The binder covers a patch of strands and neighboring loops on its target, a phage gp6-like head-tail connector protein from Sphingobium. This surface mixes aromatic and aliphatic side chains with charged and polar ones, and the 69-residue minibinder lays two helices across it.

Target sequence: MKTTLTRDNTFLAISVEQAKLWCRIDADEEDELIEGLIRTAQEAAENYTNRAIVPVEVEIELDEGCKRFTLPISPVSSVTKVELLDAEGVREPLSDPDSYWVLLRDTGAVLTLSGQIRGSRTLVVTCDAGYADPEAIPAPIKQAIAVHVGSFYAGREGQDTAEATFRTLLNPYRVGGL

Starting binder: HSEKERQRRQLRKEIADQKELIDLHIPDLAELMQRADSPADRKQVKKGKKNLPAMFAELAKLYAELAAV

Predicted structure:
């Protein structure tokens, strides 16, 4: 199984202005620094929870013979394309909407084919994962991001307390990978 | 002779696989039907209900192919 991820590198889970307000940062000339800290906090939150938070397009090449599959990323907002890949690298879309079905869950998505696939062909599934916009992100996740930003902005002082707060806010959102 | 037996084994495997797909689809569809709260969920229920006859039709086709070997 091969997975390719294309992240929206411009996405901010909280705005620079929200980060300044929550962290009590009074500087006007540090917006690019704060933006970078937000992106770092987003990655830390994704790693801790095993969730996509930043919008991401995911392409998954399944193993040969796979006909029902749980996508290894959550949340999934949609499966946008399902294709058959042959040995020569040629892709043919499954254009018949009755060829497969998708069950969306908060903890993942399950794709099921309606029938058998013959020949040496594999499925390639493309989906959108993460939260489509910042308003869709749970408030505790945004708060954890703000805590992380404030900790790094202030430097080393208070980092142990901030790390504990960060994990406490994120623990309810952790997806099984343990 | 041995080619026909190889064909029968492959078809029996496909039939078993198709039965398993149906057996897994039914509880997934039932789960979605129990929770369907949004227009998106209801659309997925409609599609899942439509896919079930398609899966049984594929199973019937596989049995017909096995009988023809």
């Amino acid at each position: 199984m091969k997975t390719t991820l294309t992240r929206d590198n411009t996405f901010l889970a909280i705005s620079v202005e929200q980060a300044k307000l929550w962290c009590r940062i009074d500087a006007d000339e540090e917006d690019e620094l704060i933006e970078g800290l937000i992106r770092t906090a987003q990655e830390a939150a994704e790693n801790y929870t095993n969730r996509a938070i930043v919008p991401v397009e995911v392409e998954i090449e399944l193993d040969e013979g796979c006909k029902r599959f749980t996508l290894p990323i959550s949340p999934v907002s949609s499966v946008t394309k399902v294709e058959l890949l042959d040995a020569e690298g040629v892709r043919e879309p499954l254009s018949d909407p009755d060829s497969y079905w998708v069950l969306l869950r908060d903890t993942g998505a399950v794709l099921t084919l309606s029938g058998q696939i013959r020949g040496s062909r594999t499925l390639v599934v493309t989906c959108d994962a993460g939260y489509a916009d910042p308003e869709a992100i749970p408030a505790p996740i945004k708060q954890a991001i703000a805590v992380h930003v404030g900790s790094f902005y202030a430097g080393r002082e208070g980092q142990d307390t901030a790390e504990a707060t960060f994990r406490t806010l994120l623990n309810p959102y952790r997806v099984g990978g343990l | 002779h041995s080619e026909k037996e190889r064909q029968r084994r492959q078809l029996r495997k496909e039939i078993a696989d198709q039965k398993e797909l149906i057996d897994l689809h039914i509880p997934d569809l039932a789960e979605l039907m129990q929770r369907a709260d949004s227009p998106a969920d209801r659309k997925q229920v409609k599609k899942g209900k439509k896919n079930l006859p398609a899966m049984f039709a594929e199973l019937a086709k596989l049995y017909a192919e096995l009988a023809a070997v």

Every structure and binding effect described here is computed rather than measured. Each mutant alters the binder and is compared with the baseline, the best design so far, from which it is made.

## Mutant 1

Problem: Could you tell me whether arginine 35 to serine, in helix 1, improves affinity?

Solution: No, predicted affinity is about steady, so the baseline stays. Arg35 hydrogen-bonds to the backbone of target Leu104, whereas serine makes no lasting contact. Binder Gln44 picks up a bond to that backbone, which may compensate, although binder Leu32 leaves target Trp101.

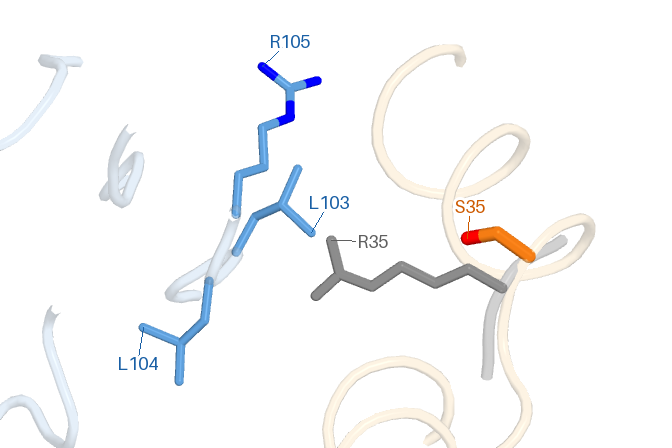
Arginine 35 to serine near target Leu104, with the old side chain gray, the new one orange and target residues blue. In every panel, a dashed line is a polar contact in that particular model; a bond that most other predictions lack is treated as absent in the text.

## Mutant 2

Problem: May I ask whether asparagine 51 to valine, in helix 2, is bad news for binding?

Solution: No, the prediction is good news, and Val51 enters the baseline. Asparagine hydrogen-bonds to the target's Ser114 and Tyr100 backbone; valine instead rests against target Asp98, Trp101 and Ser114. A compact nonpolar group seems to suit this spot beside the tryptophan ring better than an amide.

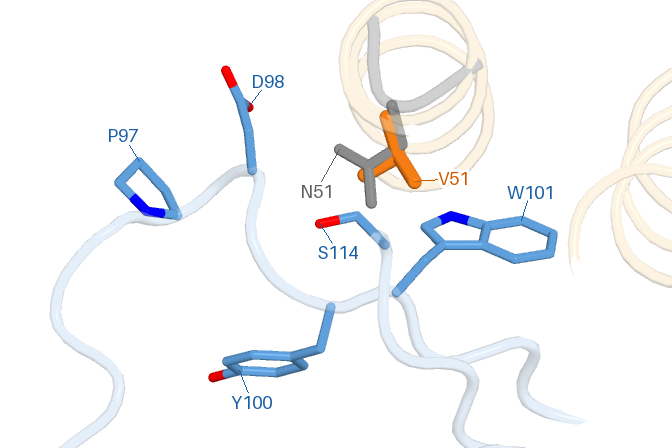
Asparagine 51 to valine, with target Asp98, Tyr100, Trp101 and Ser114.

## Mutant 3

Problem: Do glutamine 18 to methionine, in helix 1, and leucine 62 to arginine, in helix 2, leave binding unchanged?

Solution: No, predicted binding goes down sharply, and both are discarded. Gln18 hydrogen-bonds to the target's Gln116 and Ser114 backbone, while Leu62 grazes target Gln116 and Arg118. The mutant cannot be placed reliably on the target. Lost hydrogen bonds or repulsion between arginines could be responsible, but their effects cannot be separated.

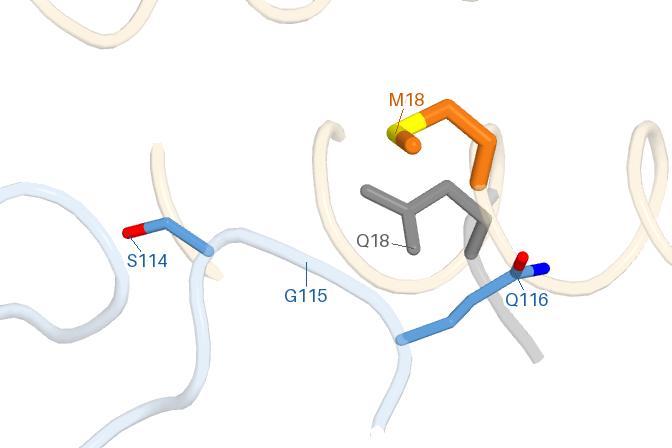
Glutamine 18 to methionine, with target Ser114, Gly115 and Gln116.

## Mutant 4

Problem: Does glutamate 58 to tyrosine, in helix 2, improve affinity?

Solution: No, modelled affinity holds roughly steady, and Glu58 stays. Tyrosine extends the contact with target Gly115 to Gln116. Among other shifts, binder Gln18 gains a hydrogen bond to target Lys67, binder Asp17 loses its salt bridge there, and binder Lys61 nears the like-charged target Arg118. Gains and losses may cancel.

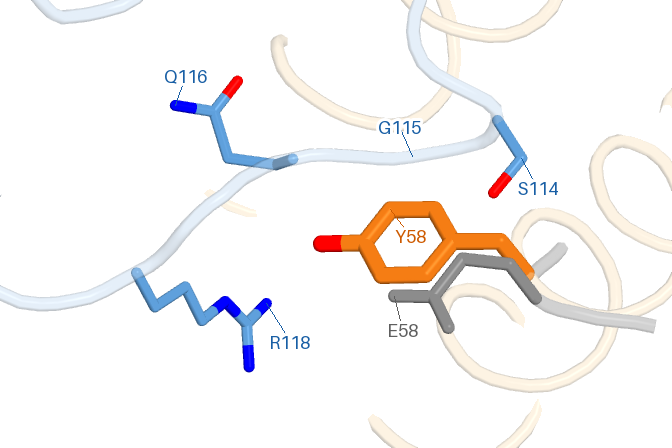
Glutamate 58 to tyrosine, with target Gly115, Gln116 and Arg118.

## Mutant 5

Problem: Is lysine 47 to phenylalanine, in helix 2, bad news for binding?

Solution: No, the prediction is neither good nor bad, and Lys47 remains. Lysine hydrogen-bonds to the backbone of target Pro97 and lies against Trp101; phenylalanine only brushes both. The contacts do not explain why this costs so little.

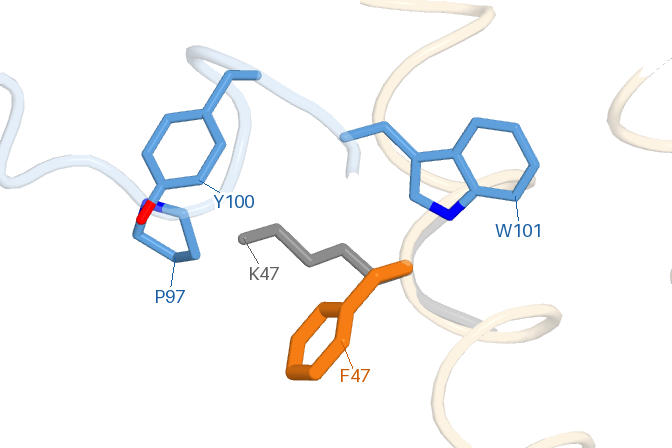
Lysine 47 to phenylalanine, with target Pro97, Tyr100 and Trp101.

## Mutant 6

Problem: Does glutamate 14 to isoleucine, in helix 1, leave binding unchanged?

Solution: No, computed binding goes down, so Glu14 is kept. Isoleucine still touches target Gln116 but gives up glutamate's packing and salt bridge with target Arg118. That charge pairing appears useful in this baseline.

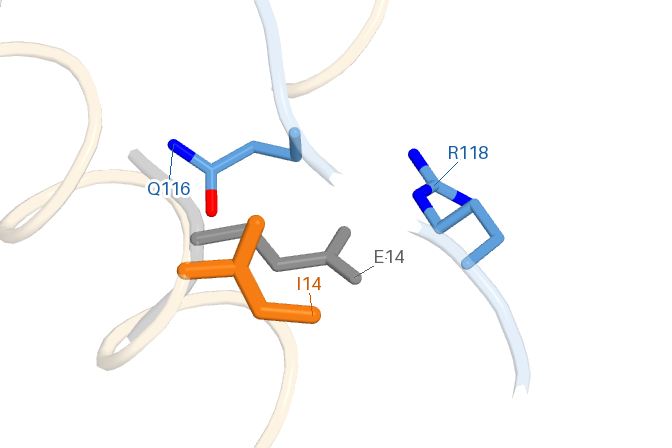
Glutamate 14 to isoleucine, with target Gln116 and Arg118.

## Mutant 7

Problem: Could you tell me whether leucine 21 to methionine and aspartate 28 to tryptophan, both in helix 1, improve affinity?

Solution: No, predicted affinity drops, and neither is kept. Position 21 shifts from target Lys67 to Thr112 and Leu113. Trp28 retains contact with target Trp101 and Leu103 and adds Val110 and Thr112, but forfeits aspartate's salt bridges to target Arg68 and Arg105. Binder Leu32 and Lys47 also slip off target Trp101. The lost bridges may outweigh the added packing, though neither mutation is tested alone.

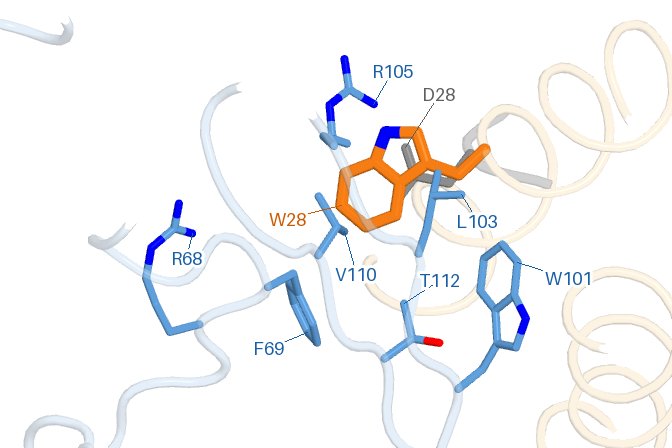
Aspartate 28 to tryptophan, with target Arg68, Trp101, Leu103 and Arg105.

## Mutant 8

Problem: May I ask whether valine 51 to glutamine, in helix 2, is bad news for binding?

Solution: Yes, the prediction is very bad news, and Val51 stays. Glutamine keeps contact with target Trp101 and Ser114 and trades Asp98 for Tyr100. It forms none of the original asparagine's hydrogen bonds, so it may bury a larger polar group without compensation.

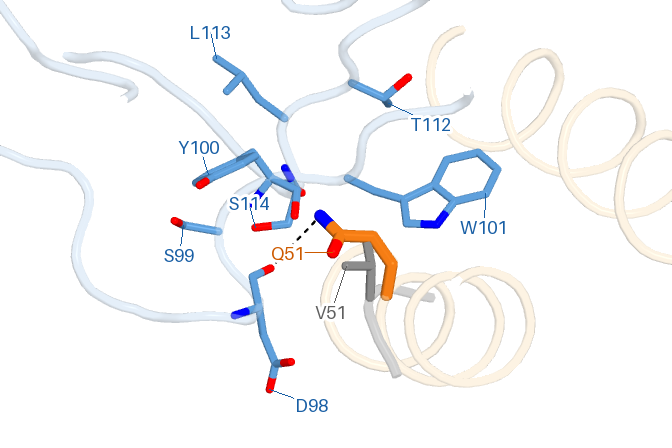
Valine 51 to glutamine, with target Asp98, Tyr100, Trp101 and Ser114.

## Mutant 9

Problem: Does glutamine 44 to asparagine, in helix 2, leave binding unchanged?

Solution: No, predicted binding goes up, and Asn44 joins the baseline. Both residues hydrogen-bond to target Trp101 through their own backbone. Glutamine also reaches target Leu104, whereas asparagine nestles against Trp101, adds a hydrogen bond to it and bonds to the target's Val102 backbone. The shorter side chain apparently positions its amide better along this strand.

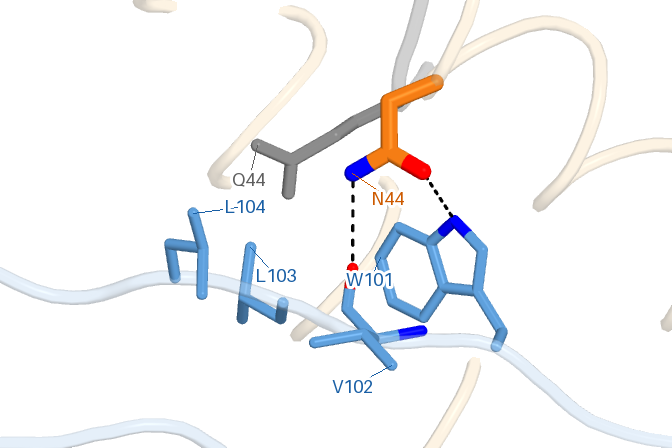
Glutamine 44 to asparagine, with target Trp101, Val102 and Leu104.

## Mutant 10

Problem: Does leucine 21 to asparagine, in helix 1, improve affinity?

Solution: No, expected affinity is about steady, and Leu21 remains. Leucine now touches target Lys67 and Thr112. Asparagine keeps the former and hydrogen-bonds to the backbone of target Leu113, plausibly offsetting the lost packing.

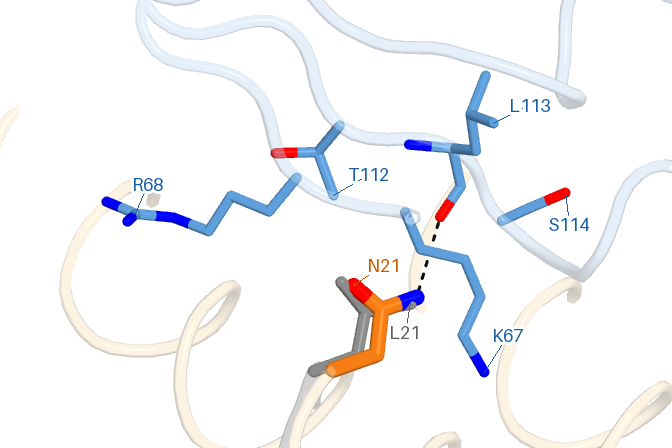
Leucine 21 to asparagine, with target Lys67, Thr112 and Leu113.

## Mutant 11

Problem: Is lysine 50 to arginine, in helix 2, bad news for binding?

Solution: No, the computed effect is neither good nor bad, so the baseline stands. Both side chains lie against target Asp98, and arginine adds a salt bridge. Competition from water may limit its value.

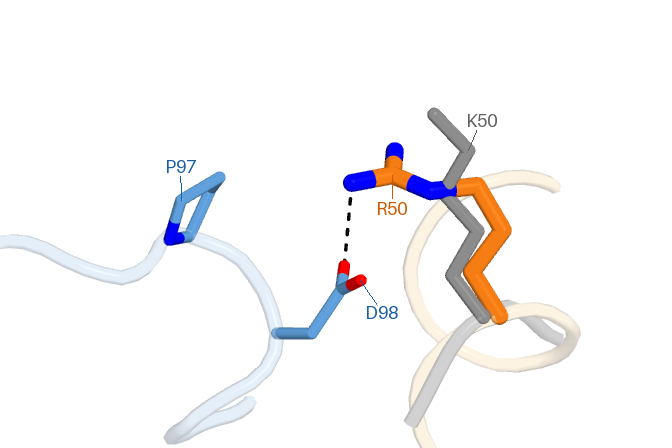
Lysine 50 to arginine, with target Pro97 and Asp98.

## Mutant 12

Problem: Does aspartate 23 to glutamate, in helix 1, leave binding unchanged?

Solution: Yes, predicted binding is essentially unchanged, and Asp23 stays. Neither residue makes lasting contact with the target and the charge is conserved, which likely explains the result.

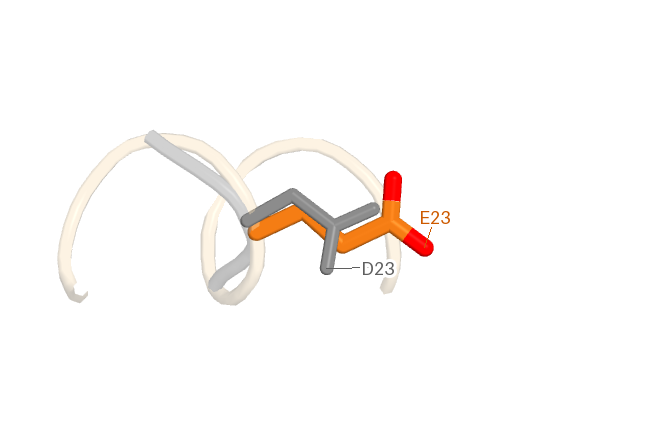
Aspartate 23 to glutamate, with no target residue near enough to draw.

## Mutant 13

Problem: Could you tell me whether glutamine 18 to leucine and leucine 21 to threonine, both in helix 1, improve affinity?

Solution: No, modelled affinity drops steeply, and both are rejected. In the baseline, Gln18 hydrogen-bonds to the target's Lys67 and Ser114 backbone, and Leu21 touches target Lys67 and Thr112. The mutant's placement is too uncertain to read contacts from. Leucine cannot make glutamine's bonds, but either mutation could contribute.

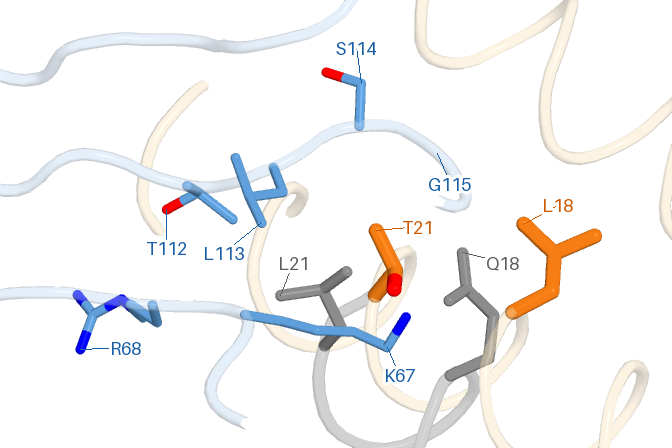
Glutamine 18 to leucine and leucine 21 to threonine, with target Lys67, Thr112 and Ser114.

## Mutant 14

Problem: May I ask whether leucine 21 to glutamate, in helix 1, is bad news for binding?

Solution: Yes, it is very bad news for predicted binding, so Leu21 stays. Glutamate loses target Thr112 and touches Lys67 without forming a salt bridge, although binder Val51 regains contact with target Trp101. Since neutral asparagine is tolerated here, a partly buried, unpaired charge may be the cost.

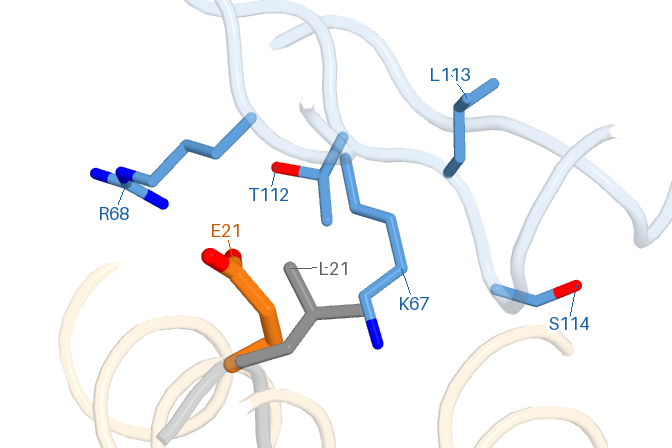
Leucine 21 to glutamate, with target Lys67, Arg68 and Thr112.

## Mutant 15

Problem: Do asparagine 44 to glycine and glycine 48 to alanine, both in helix 2, leave binding unchanged?

Solution: No, computed binding falls a long way, and the baseline stands. Gly44 keeps the backbone bond to target Trp101 but loses asparagine's other contacts with Trp101 and Val102. Ala48 presses on Trp101, which Gly48 only skims, and binder Leu29 loses touch with it. The missing amide, a more flexible helix or crowding could each contribute.

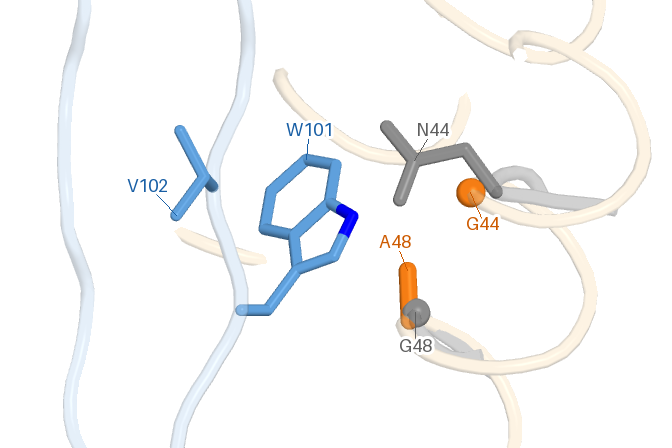
Asparagine 44 to glycine and glycine 48 to alanine, with target Trp101 and Val102.

## Mutant 16

Problem: Do lysine 50 to arginine and proline 53 to valine, both in helix 2, improve affinity?

Solution: Yes, predicted affinity improves, and both enter the baseline. Arg50 again adds a salt bridge to target Asp98, while neither residue at 53 holds a target contact. Binder Val51 regains target Trp101, and binder Glu58 leaves target Gly115. Arginine alone changes little, so Val53 seems to matter, by itself or with Arg50, perhaps because removing proline regularizes the helix.

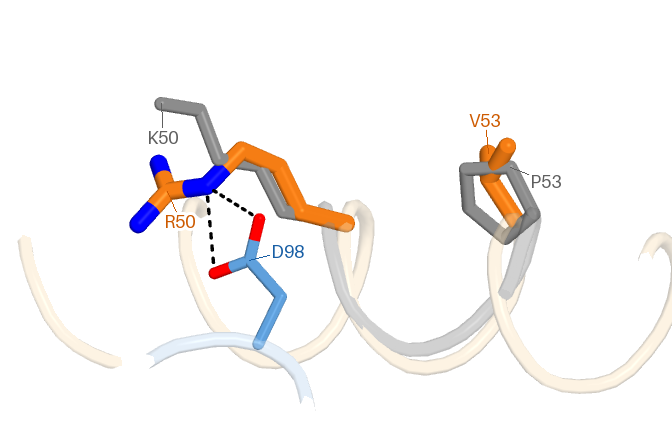
Lysine 50 to arginine and proline 53 to valine, with target Asp98.

## Mutant 17

Problem: Is glutamine 18 to valine, in helix 1, bad news for binding?

Solution: Yes, the prediction is bad news, and Gln18 stays. Valine merely grazes target Gln116 and loses the hydrogen bonds to target Lys67 and Ser114. Binder Leu21 and Val51 leave target Thr112 and Ser114 respectively, although binder Glu14 regains its bridge to target Arg118. This single mutation suggests that the amide matters.

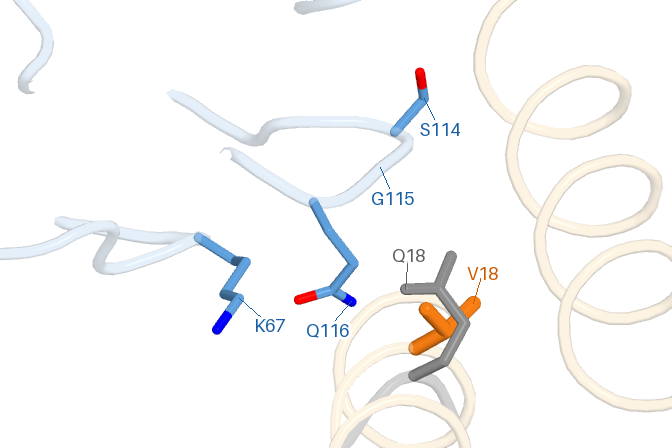
Glutamine 18 to valine, with target Lys67, Ser114 and Gln116.

## What this target wants

The best design is mutant 16, which carries Asn44, Arg50, Val51 and Val53. It is predicted to bind far better than the start, with a confidently modelled interface.

Final binder: HSEKERQRRQLRKEIADQKELIDLHIPDLAELMQRADSPADRKNVKKGKRVLVAMFAELAKLYAELAAV

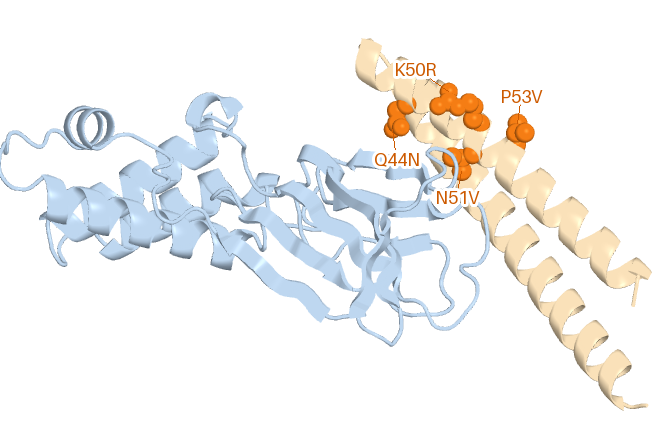
The final complex, with the target pale blue, the binder pale orange and side chains that differ from the start as orange spheres.

The predictions favor surrounding target Trp101, here with binder His25, Asp28, Leu29, Leu32, Asn44, Lys47 and Val51. In the binder, they prefer a short hydrogen-bonding amide at 44, a compact nonpolar side chain at 51, and valine over proline at 53 when arginine occupies 50. They also support keeping glutamine at 18 for target Lys67 and Ser114, leucine or asparagine at 21, glutamate at 14, and probably aspartate at 28 for target Arg68 and Arg105.

They argue against nonpolar replacements at binder position 18, glutamate at 21, glutamine at 51, and glycine at 44 combined with alanine at 48. Larger aromatic side chains at 47 or 58 bring no predicted benefit.